The target is an SPW repeat-containing protein from Sphingobacteriaceae.

Target sequence: MKRPISRKAHGIADWTYIPLTALAPELLHFKNDKKPATLARLMAAAMLGSALVTRSEWGLFKYMPFKAHLGADIALGAVSLLAPWFGKFSDNAAARNTFLVIGLSGIVIGGLLTQRKEM

Starting nanobody (VHH), numbered sequentially along the chain: QVQLVESGGGLVQAGGSLRLSCAASGRTSSINVMGWFRQAPGKEREIVGAIYGSSGSIYYADSVRGRVTISRDYAQNTVYLQMNSLKPEDTAVYYCAAIGPADPYDVEREEDYHYWGQGTQVTVSS

This is the structural model for those sequences.
């Protein structure tokens, strides 16, 4: 399977997921469960920081190689997949499903679908 | 099945305090959320607050924020509602409720609560 997503296109996904992840607690009605709500905000902040320091068309500071950014996406994706159980909120379906979708998306897009060419 | 029994209601003067208890029995391991609702005469039943079973997060309705505290005794399967600075507007029947296994749920939605107690009357005199 070829990697159809360019580095530039991947940045669009990043900048879409950042605000959606940050606002997921309000949009998906789990803001009152403080553990997953706080974790979603922290993950969005980590995603934002990663996007800003990446050597890409969308990066501001351009310190981090794009391959490292993809590695961070995979790592954050794995954290997101495991968080409902390690954070003890798997019984909160809205929060659990949000973290599963974000986690799978990060691993698939970052690990399987995005080209690894550096700038 | 889960059975919920409230206690601790009664008559109290304005400015006073009251602690309600809700004891859960039966298949309590299936409870995801325990919540408190109230219904004043002539009004719709409204949420007071709720506590998440696993995460321990607590939600408070804006109308009571700062005046109530929810706590839980896991050993006794009991949830408490401590109400302070009571006002005559707090006069209502208070209900304990619980959400069992359900995907998804919203603690503010009365319709998502599967188990209900019979209610306990709280009357705040001026």
């Amino acid at each position: 399977m070829k990697r159809p997503i360019s580095r530039k296109a991947h940045g669009i996904a990043d900048w879409t997921y950042i605000p959606l992840t940050a606002l997921a607690p309000e949009l998906l009605h789990f803001k009152n469960d403080k553990k997953p709500a706080t974790l979603a905000r922290l993950m969005a902040a980590a995603m934002l920081g990663s996007a800003l320091v990446t050597r890409s068309e969308w990066g501001l500071f351009k310190y981090m190689p794009f391959k490292a950014h993809l590695g961070a996406d995979i790592a954050l994706g794995a954290v997101s997949l495991l968080a409902p159980w390690f954070g003890k909120f798997s019984d909160n379906a809205a929060a659990r499903n949000t973290f599963l979708v974000i986690g799978l998306s990060g691993i698939v897009i970052g690990g399987l679908l995005t080209q690894r060419k550096e700038m | 099945q889960v059975q919920l029994v409230e206690s601790g209601g009664g008559l109290v003067q304005a400015g006073g305090s009251l602690r309600l208890s809700c004891a859960a029995s039966g298949r309590t391991s299936s409870i995801n959320v325990m919540g408190w609702f109230r219904q004043a005469p002539g009004k719709e039943r409204e949420i007071v607050g709720a506590i998440y079973g696993s995460s321990g997060s607590i939600y408070y309705a804006d109308s009571v924020r700062g005046r109530v505290t929810i706590s839980r005794d896991y050993a006794q399967n009991t949830v408490y509602l401590q109400m302070n600075s009571l006002k005559p507007e707090d006069t209502a029947v208070y209900y304990c409720a619980a959400i069992g296994p359900a995907d998804p749920y919203d603690v503010e939605r009365e319709e998502d609560y599967h188990y209900w107690g019979q209610g306990t009357q709280v009357t705040v005199s001026s």

All structures and effects on binding described here come from computation, not from measurement.

## Step 1: S55G and P104L

With S55G in CDR2 and P104L in CDR3, the nanobody is expected to be a weaker binder than the starting design. Neither version can be placed reliably on the target, so there are no contacts to compare. Both substitutions give the backbone more freedom, but their effects cannot be separated. The starting design remains the parent sequence, the best so far, on which each step builds.

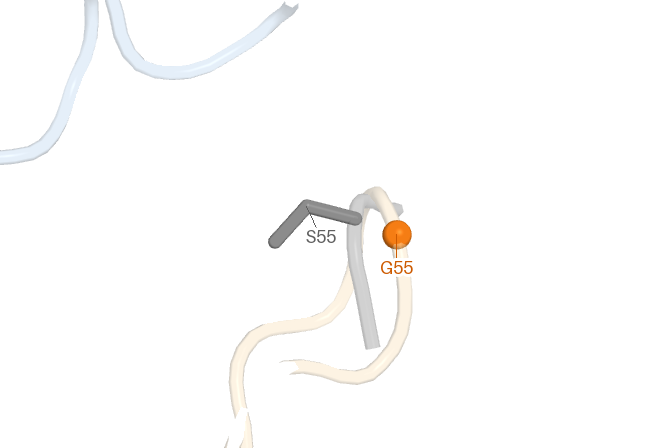
S55G, with the old binder laid onto the new pose and no target residue near enough to draw; close-ups show the old side chain in gray, the new one in orange and target residues in blue. Here and below, any dashes link polar atoms that lie close in one sampled model; a bond that most other predictions lack is treated as absent in the text.

## Step 2: D103V

The CDR3 substitution D103V is expected to leave binding about the same. Valine replaces a negative charge with a small hydrophobic group that rests against the target's Ala93. The pairing is chemically reasonable, but it brings no clear predicted gain, and the parent sequence keeps Asp103.

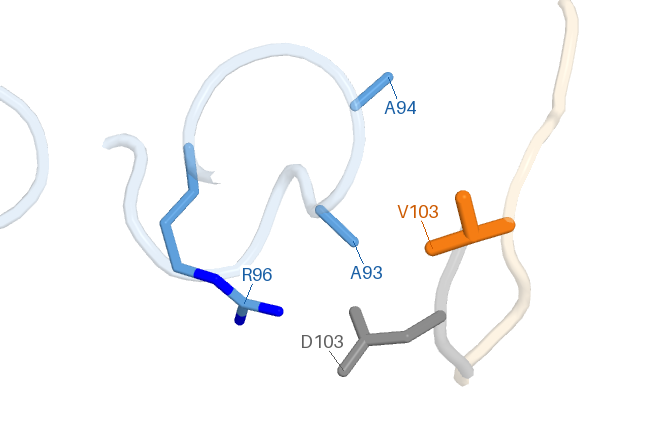
D103V beside the target's Ala93, Ala94 and Arg96.

## Step 3: N32R

N32R, in CDR1, is expected to make a stronger binder. The parent sequence has no dependable pose, whereas the variant's Arg32 lies against the target's Asp91 and hydrogen-bonds to its backbone. Arginine's reach probably helps, and its positive charge suits an acidic neighbor, although the modelled bond is not a salt bridge. N32R enters the parent sequence.

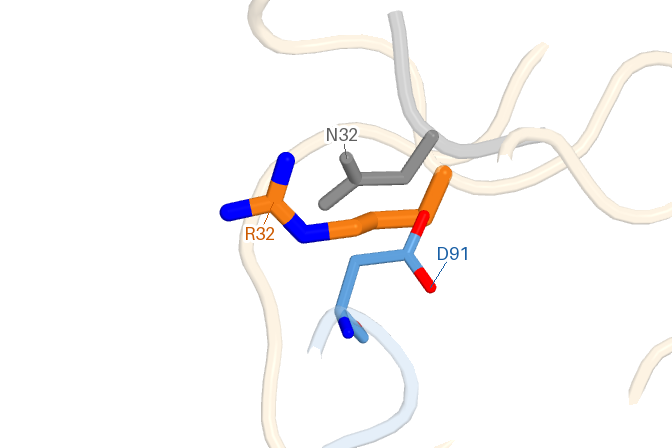
N32R with the target's Asp91.

## Step 4: Y105V

A much weaker binder is expected from Y105V in CDR3. Tyr105 only grazes the target's His29, Asp91 and Asn92, yet with valine there the pose becomes uncertain. Such light contacts hardly explain the loss; the aromatic ring may help support CDR3 itself. Tyr105 stays.

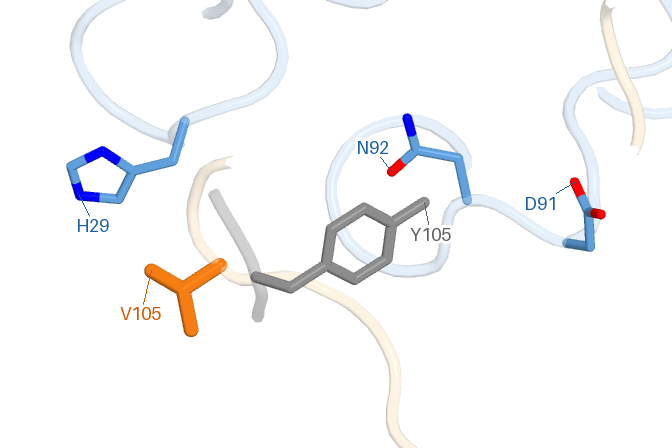
Y105V near the target's His29, Asp91 and Asn92.

## Step 5: S54Q and I58E

Together, the CDR2 substitutions S54Q and I58E are expected to give a stronger binder. Ser54 sits against the target's Lys88 and hydrogen-bonds to Asp91. The longer Gln54 packs against both, bonds to the side chain and backbone of the target's Ser90, and uses its own backbone to bond to Asp91.

Glu58, like the isoleucine before it, only brushes the target's Lys34, though its charge complements lysine. The new contacts point toward position 54, but this step alone cannot divide the credit. Both substitutions are carried forward.

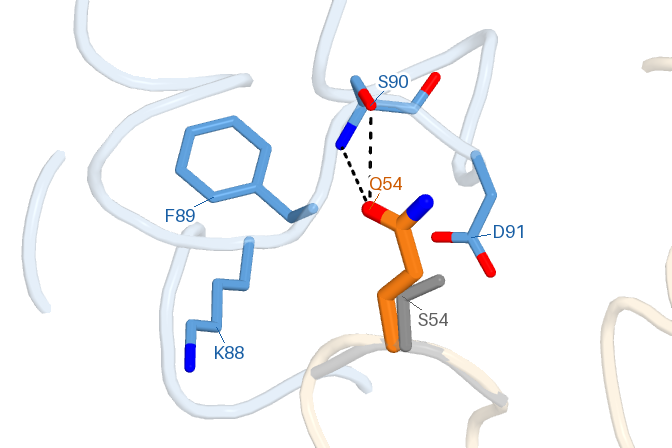
S54Q with the target's Lys88, Phe89, Ser90 and Asp91.

## Step 6: S55N

The CDR2 variant S55N is expected to be a far weaker binder. Ser55 bridges two stretches of the target: it hydrogen-bonds to Asp33, lies against Lys35 and pairs backbone to backbone with Lys88. With asparagine, no reliable pose emerges. Asparagine is also polar, so its greater size or different bonding geometry is the likely problem. The parent sequence is unchanged.

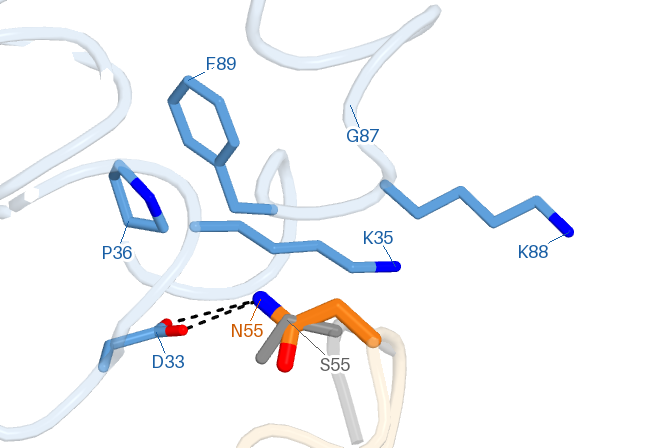
S55N among the target's Asp33, Lys35, Pro36, Gly87, Lys88 and Phe89.

## Step 7: G53A

Adding a methyl group to CDR2 through G53A is expected to produce a stronger binder. Glycine and alanine both make only glancing contact with the target's Asp91, and the backbone of the binder's Gln54 even loses its hydrogen bond to that residue. The contacts therefore do not explain the gain. Alanine may steady the loop by restricting its backbone. It joins the parent sequence.

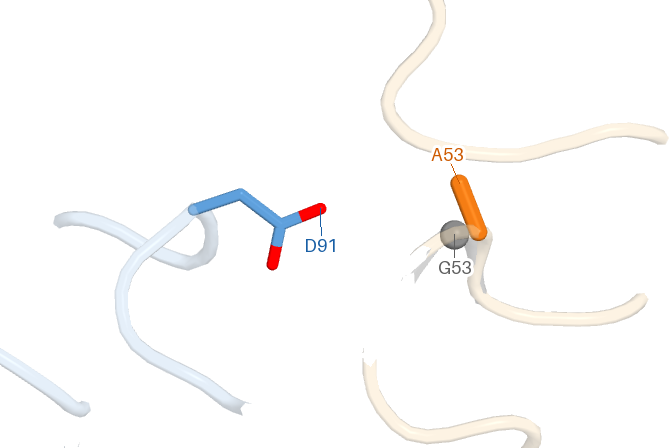
G53A next to the target's Asp91.

## Step 8: S55W

With S55W, the nanobody is expected to be a much weaker binder. Ser55 now hydrogen-bonds to the target's Asp33 and, through its backbone, to Lys35 and Lys88. The tryptophan variant has no trustworthy pose. A backbone that approaches the target this closely probably leaves no room for an indole ring, so serine is retained.

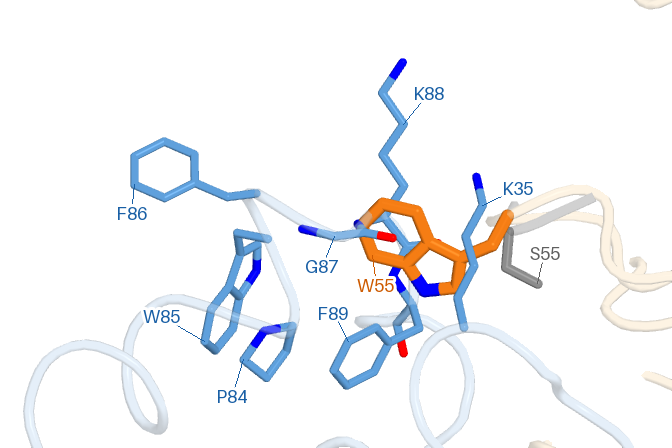
S55W, laid onto the earlier design's pose, with the target's Lys35 and the stretch from Pro84 to Phe89.

## Step 9: Q54S

The reversion Q54S is expected to yield a weaker binder. Serine still touches the target's Lys88 and hydrogen-bonds to Asp91, but it gives up glutamine's bonds to Ser90 and its packing against Asp91. Because Glu58 is untouched, this step isolates the value of Gln54, whose longer amide side chain apparently engages more of the target loop. Gln54 is kept.

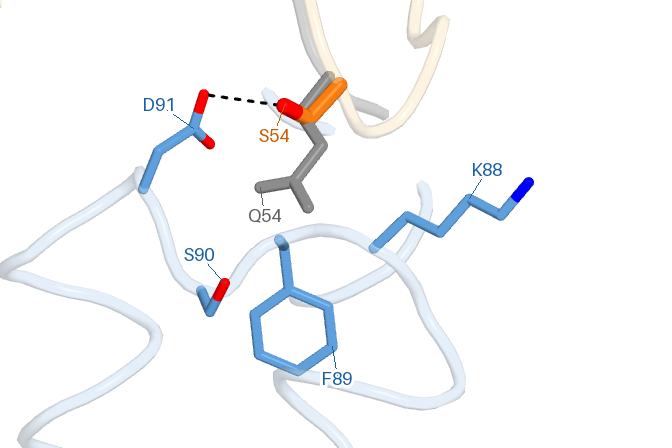
Q54S with the target's Lys88, Phe89, Ser90 and Asp91.

## Step 10: Q54S and A102G

When Q54S is combined with A102G in CDR3, a far weaker binder is expected. The pose is no longer well defined, and Gln54's contacts with the target's Lys88, Ser90 and Asp91 are gone. Q54S alone costs less, which implicates A102G in the extra loss. Since Ala102 has no persistent contact with the target, glycine may act by loosening CDR3. Neither substitution is adopted.

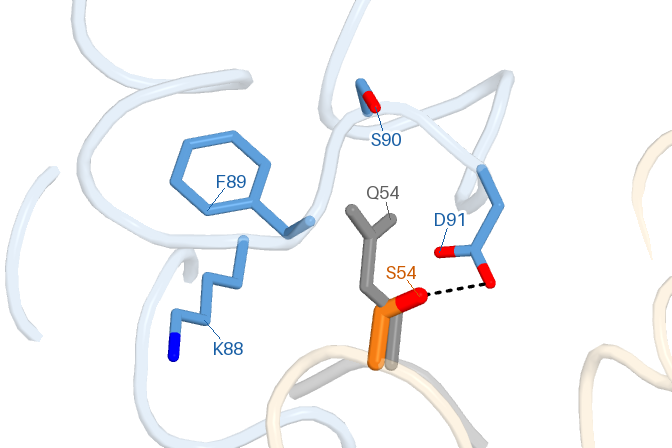
Q54S in the variant that also carries A102G, with the target's Lys88, Phe89, Ser90 and Asp91.

## Step 11: S55Y

S55Y is expected to make the nanobody a much weaker binder. Serine's hydrogen bonds to the target's Asp33, Lys35 and Lys88 give way to an uncertain pose. Tyrosine also has a hydroxyl, but carries it at the far end of a bulky ring, presumably too large for this site. Ser55 remains.

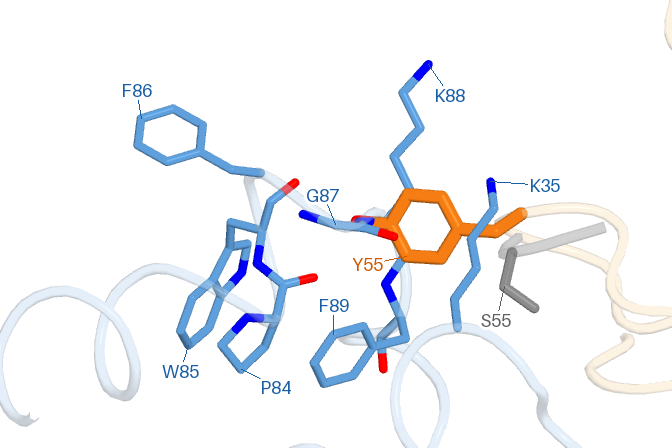
S55Y, laid onto the earlier design's pose, with the target's Lys35 and the stretch from Pro84 to Phe89.

## Step 12: S55N and Y105T

The variant carrying S55N and Y105T is expected to be a far weaker binder. It cannot be placed reliably, having replaced both the hydrogen-bonding serine and the tyrosine that skims the target's His29 and Asn92. S55N alone causes a large predicted loss in step 6, so threonine's share is unknown. The parent sequence stands.

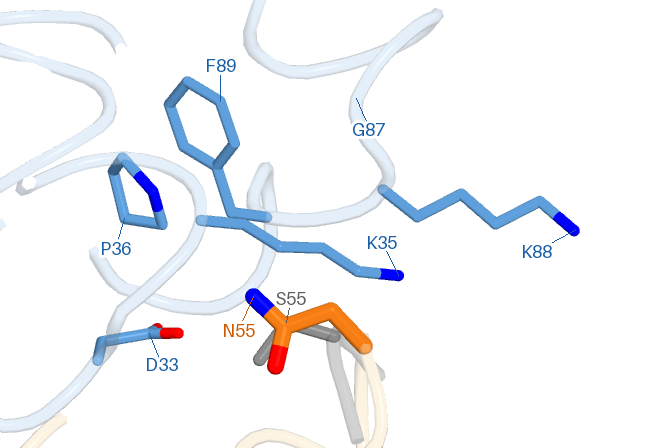
S55N in the variant that also carries Y105T, laid onto the earlier design's pose, with the target's Asp33, Lys35, Pro36, Gly87, Lys88 and Phe89.

## Step 13: P104M

From P104M in CDR3, a much stronger binder is expected. Pro104 has no lasting contact with the target, whereas the long, flexible, hydrophobic methionine packs against the target's Leu28 and His29.

Other binder residues adjust too. Asp103 trades its packing on the target's Ala93 for a backbone-to-backbone hydrogen bond with Ala94, Asp106 bonds to His29, and the Gln54 backbone regains its bond to Asp91. The gain plausibly combines new packing with a better-seated loop. Leucine at this position appears only alongside S55G in step 1, so its own effect is unknown. Met104 becomes part of the parent sequence.

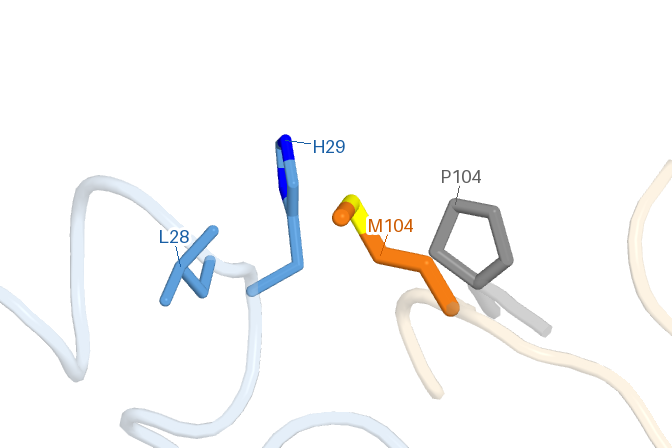
P104M with the target's Leu28 and His29.

## Step 14: Y105H

The Y105H variant is expected to be a weaker binder. Histidine packs against the target's Asn92, which tyrosine only grazes, but the binder's Asp106 loses its packing on His29. A new contact can thus come at a neighbor's expense. The loss is milder than with valine, in an earlier parent sequence, suggesting that a ring partly preserves tyrosine's role. Tyr105 is retained.

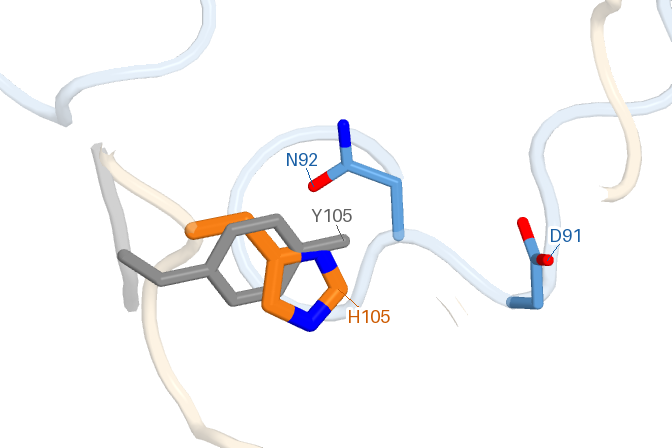
Y105H beside the target's Asp91 and Asn92.

## Step 15: S57L

Making S57L in CDR2 is expected to give a far weaker binder. Ser57 nestles against the target's Asp33 and Lys34, hydrogen-bonding to the aspartate and to the lysine's backbone. With leucine, no dependable pose is found. It lacks a hydroxyl and probably crowds this polar site, so it is not carried forward.

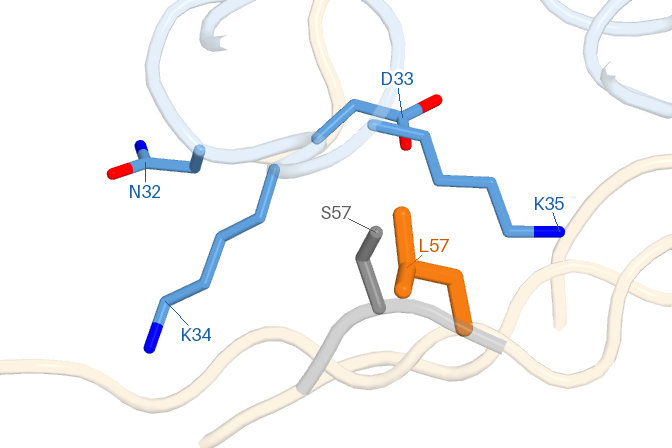
S57L with the target's Asn32, Asp33, Lys34 and Lys35.

## What the target asks of a binder

The best design comes from step 13 and carries N32R, G53A, S54Q, I58E and P104M. It has a confidently modelled interface and is expected to be a much stronger binder than the starting nanobody.

Final sequence: QVQLVESGGGLVQAGGSLRLSCAASGRTSSIRVMGWFRQAPGKEREIVGAIYAQSGSEYYADSVRGRVTISRDYAQNTVYLQMNSLKPEDTAVYYCAAIGPADMYDVEREEDYHYWGQGTQVTVSS

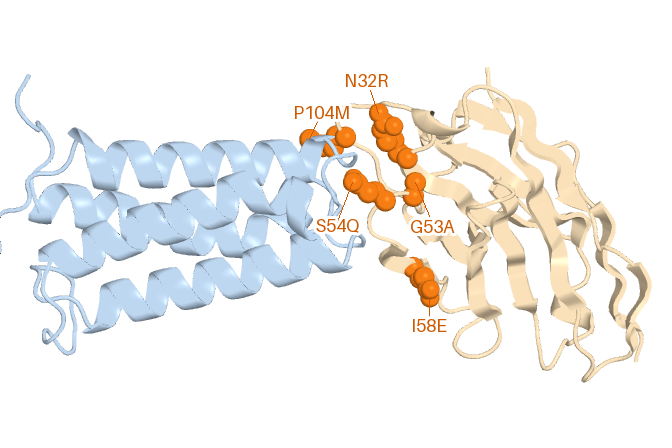
The whole final complex, with the target in pale blue, the binder in pale orange and the side chains that differ from the start as orange spheres.

The predictions favor a largely polar interface centered on CDR2. Small hydroxyl side chains suit binder positions 55 and 57, where serines bond to the target's Asp33 and the start of the adjoining helix. A longer hydrogen-bonding side chain suits position 54, with glutamine along the target loop from Lys88 to Asp91, and arginine at binder position 32 also engages Asp91. Alanine is preferred to glycine at 53 and probably at 102, while the separate value of Glu58 is untested.

In CDR3, the predictions favor hydrophobic methionine at 104 against the target's Leu28 and His29, with tyrosine at 105. Asp103 and Asp106 add hydrogen bonds, and the binder's Tyr52, Tyr59, Val107 and Glu108 gather around the target's Asn32. The changes to avoid, on these predictions, are larger side chains at 55 or 57, shortening Gln54 to serine, and replacing Tyr105, however light its contacts look.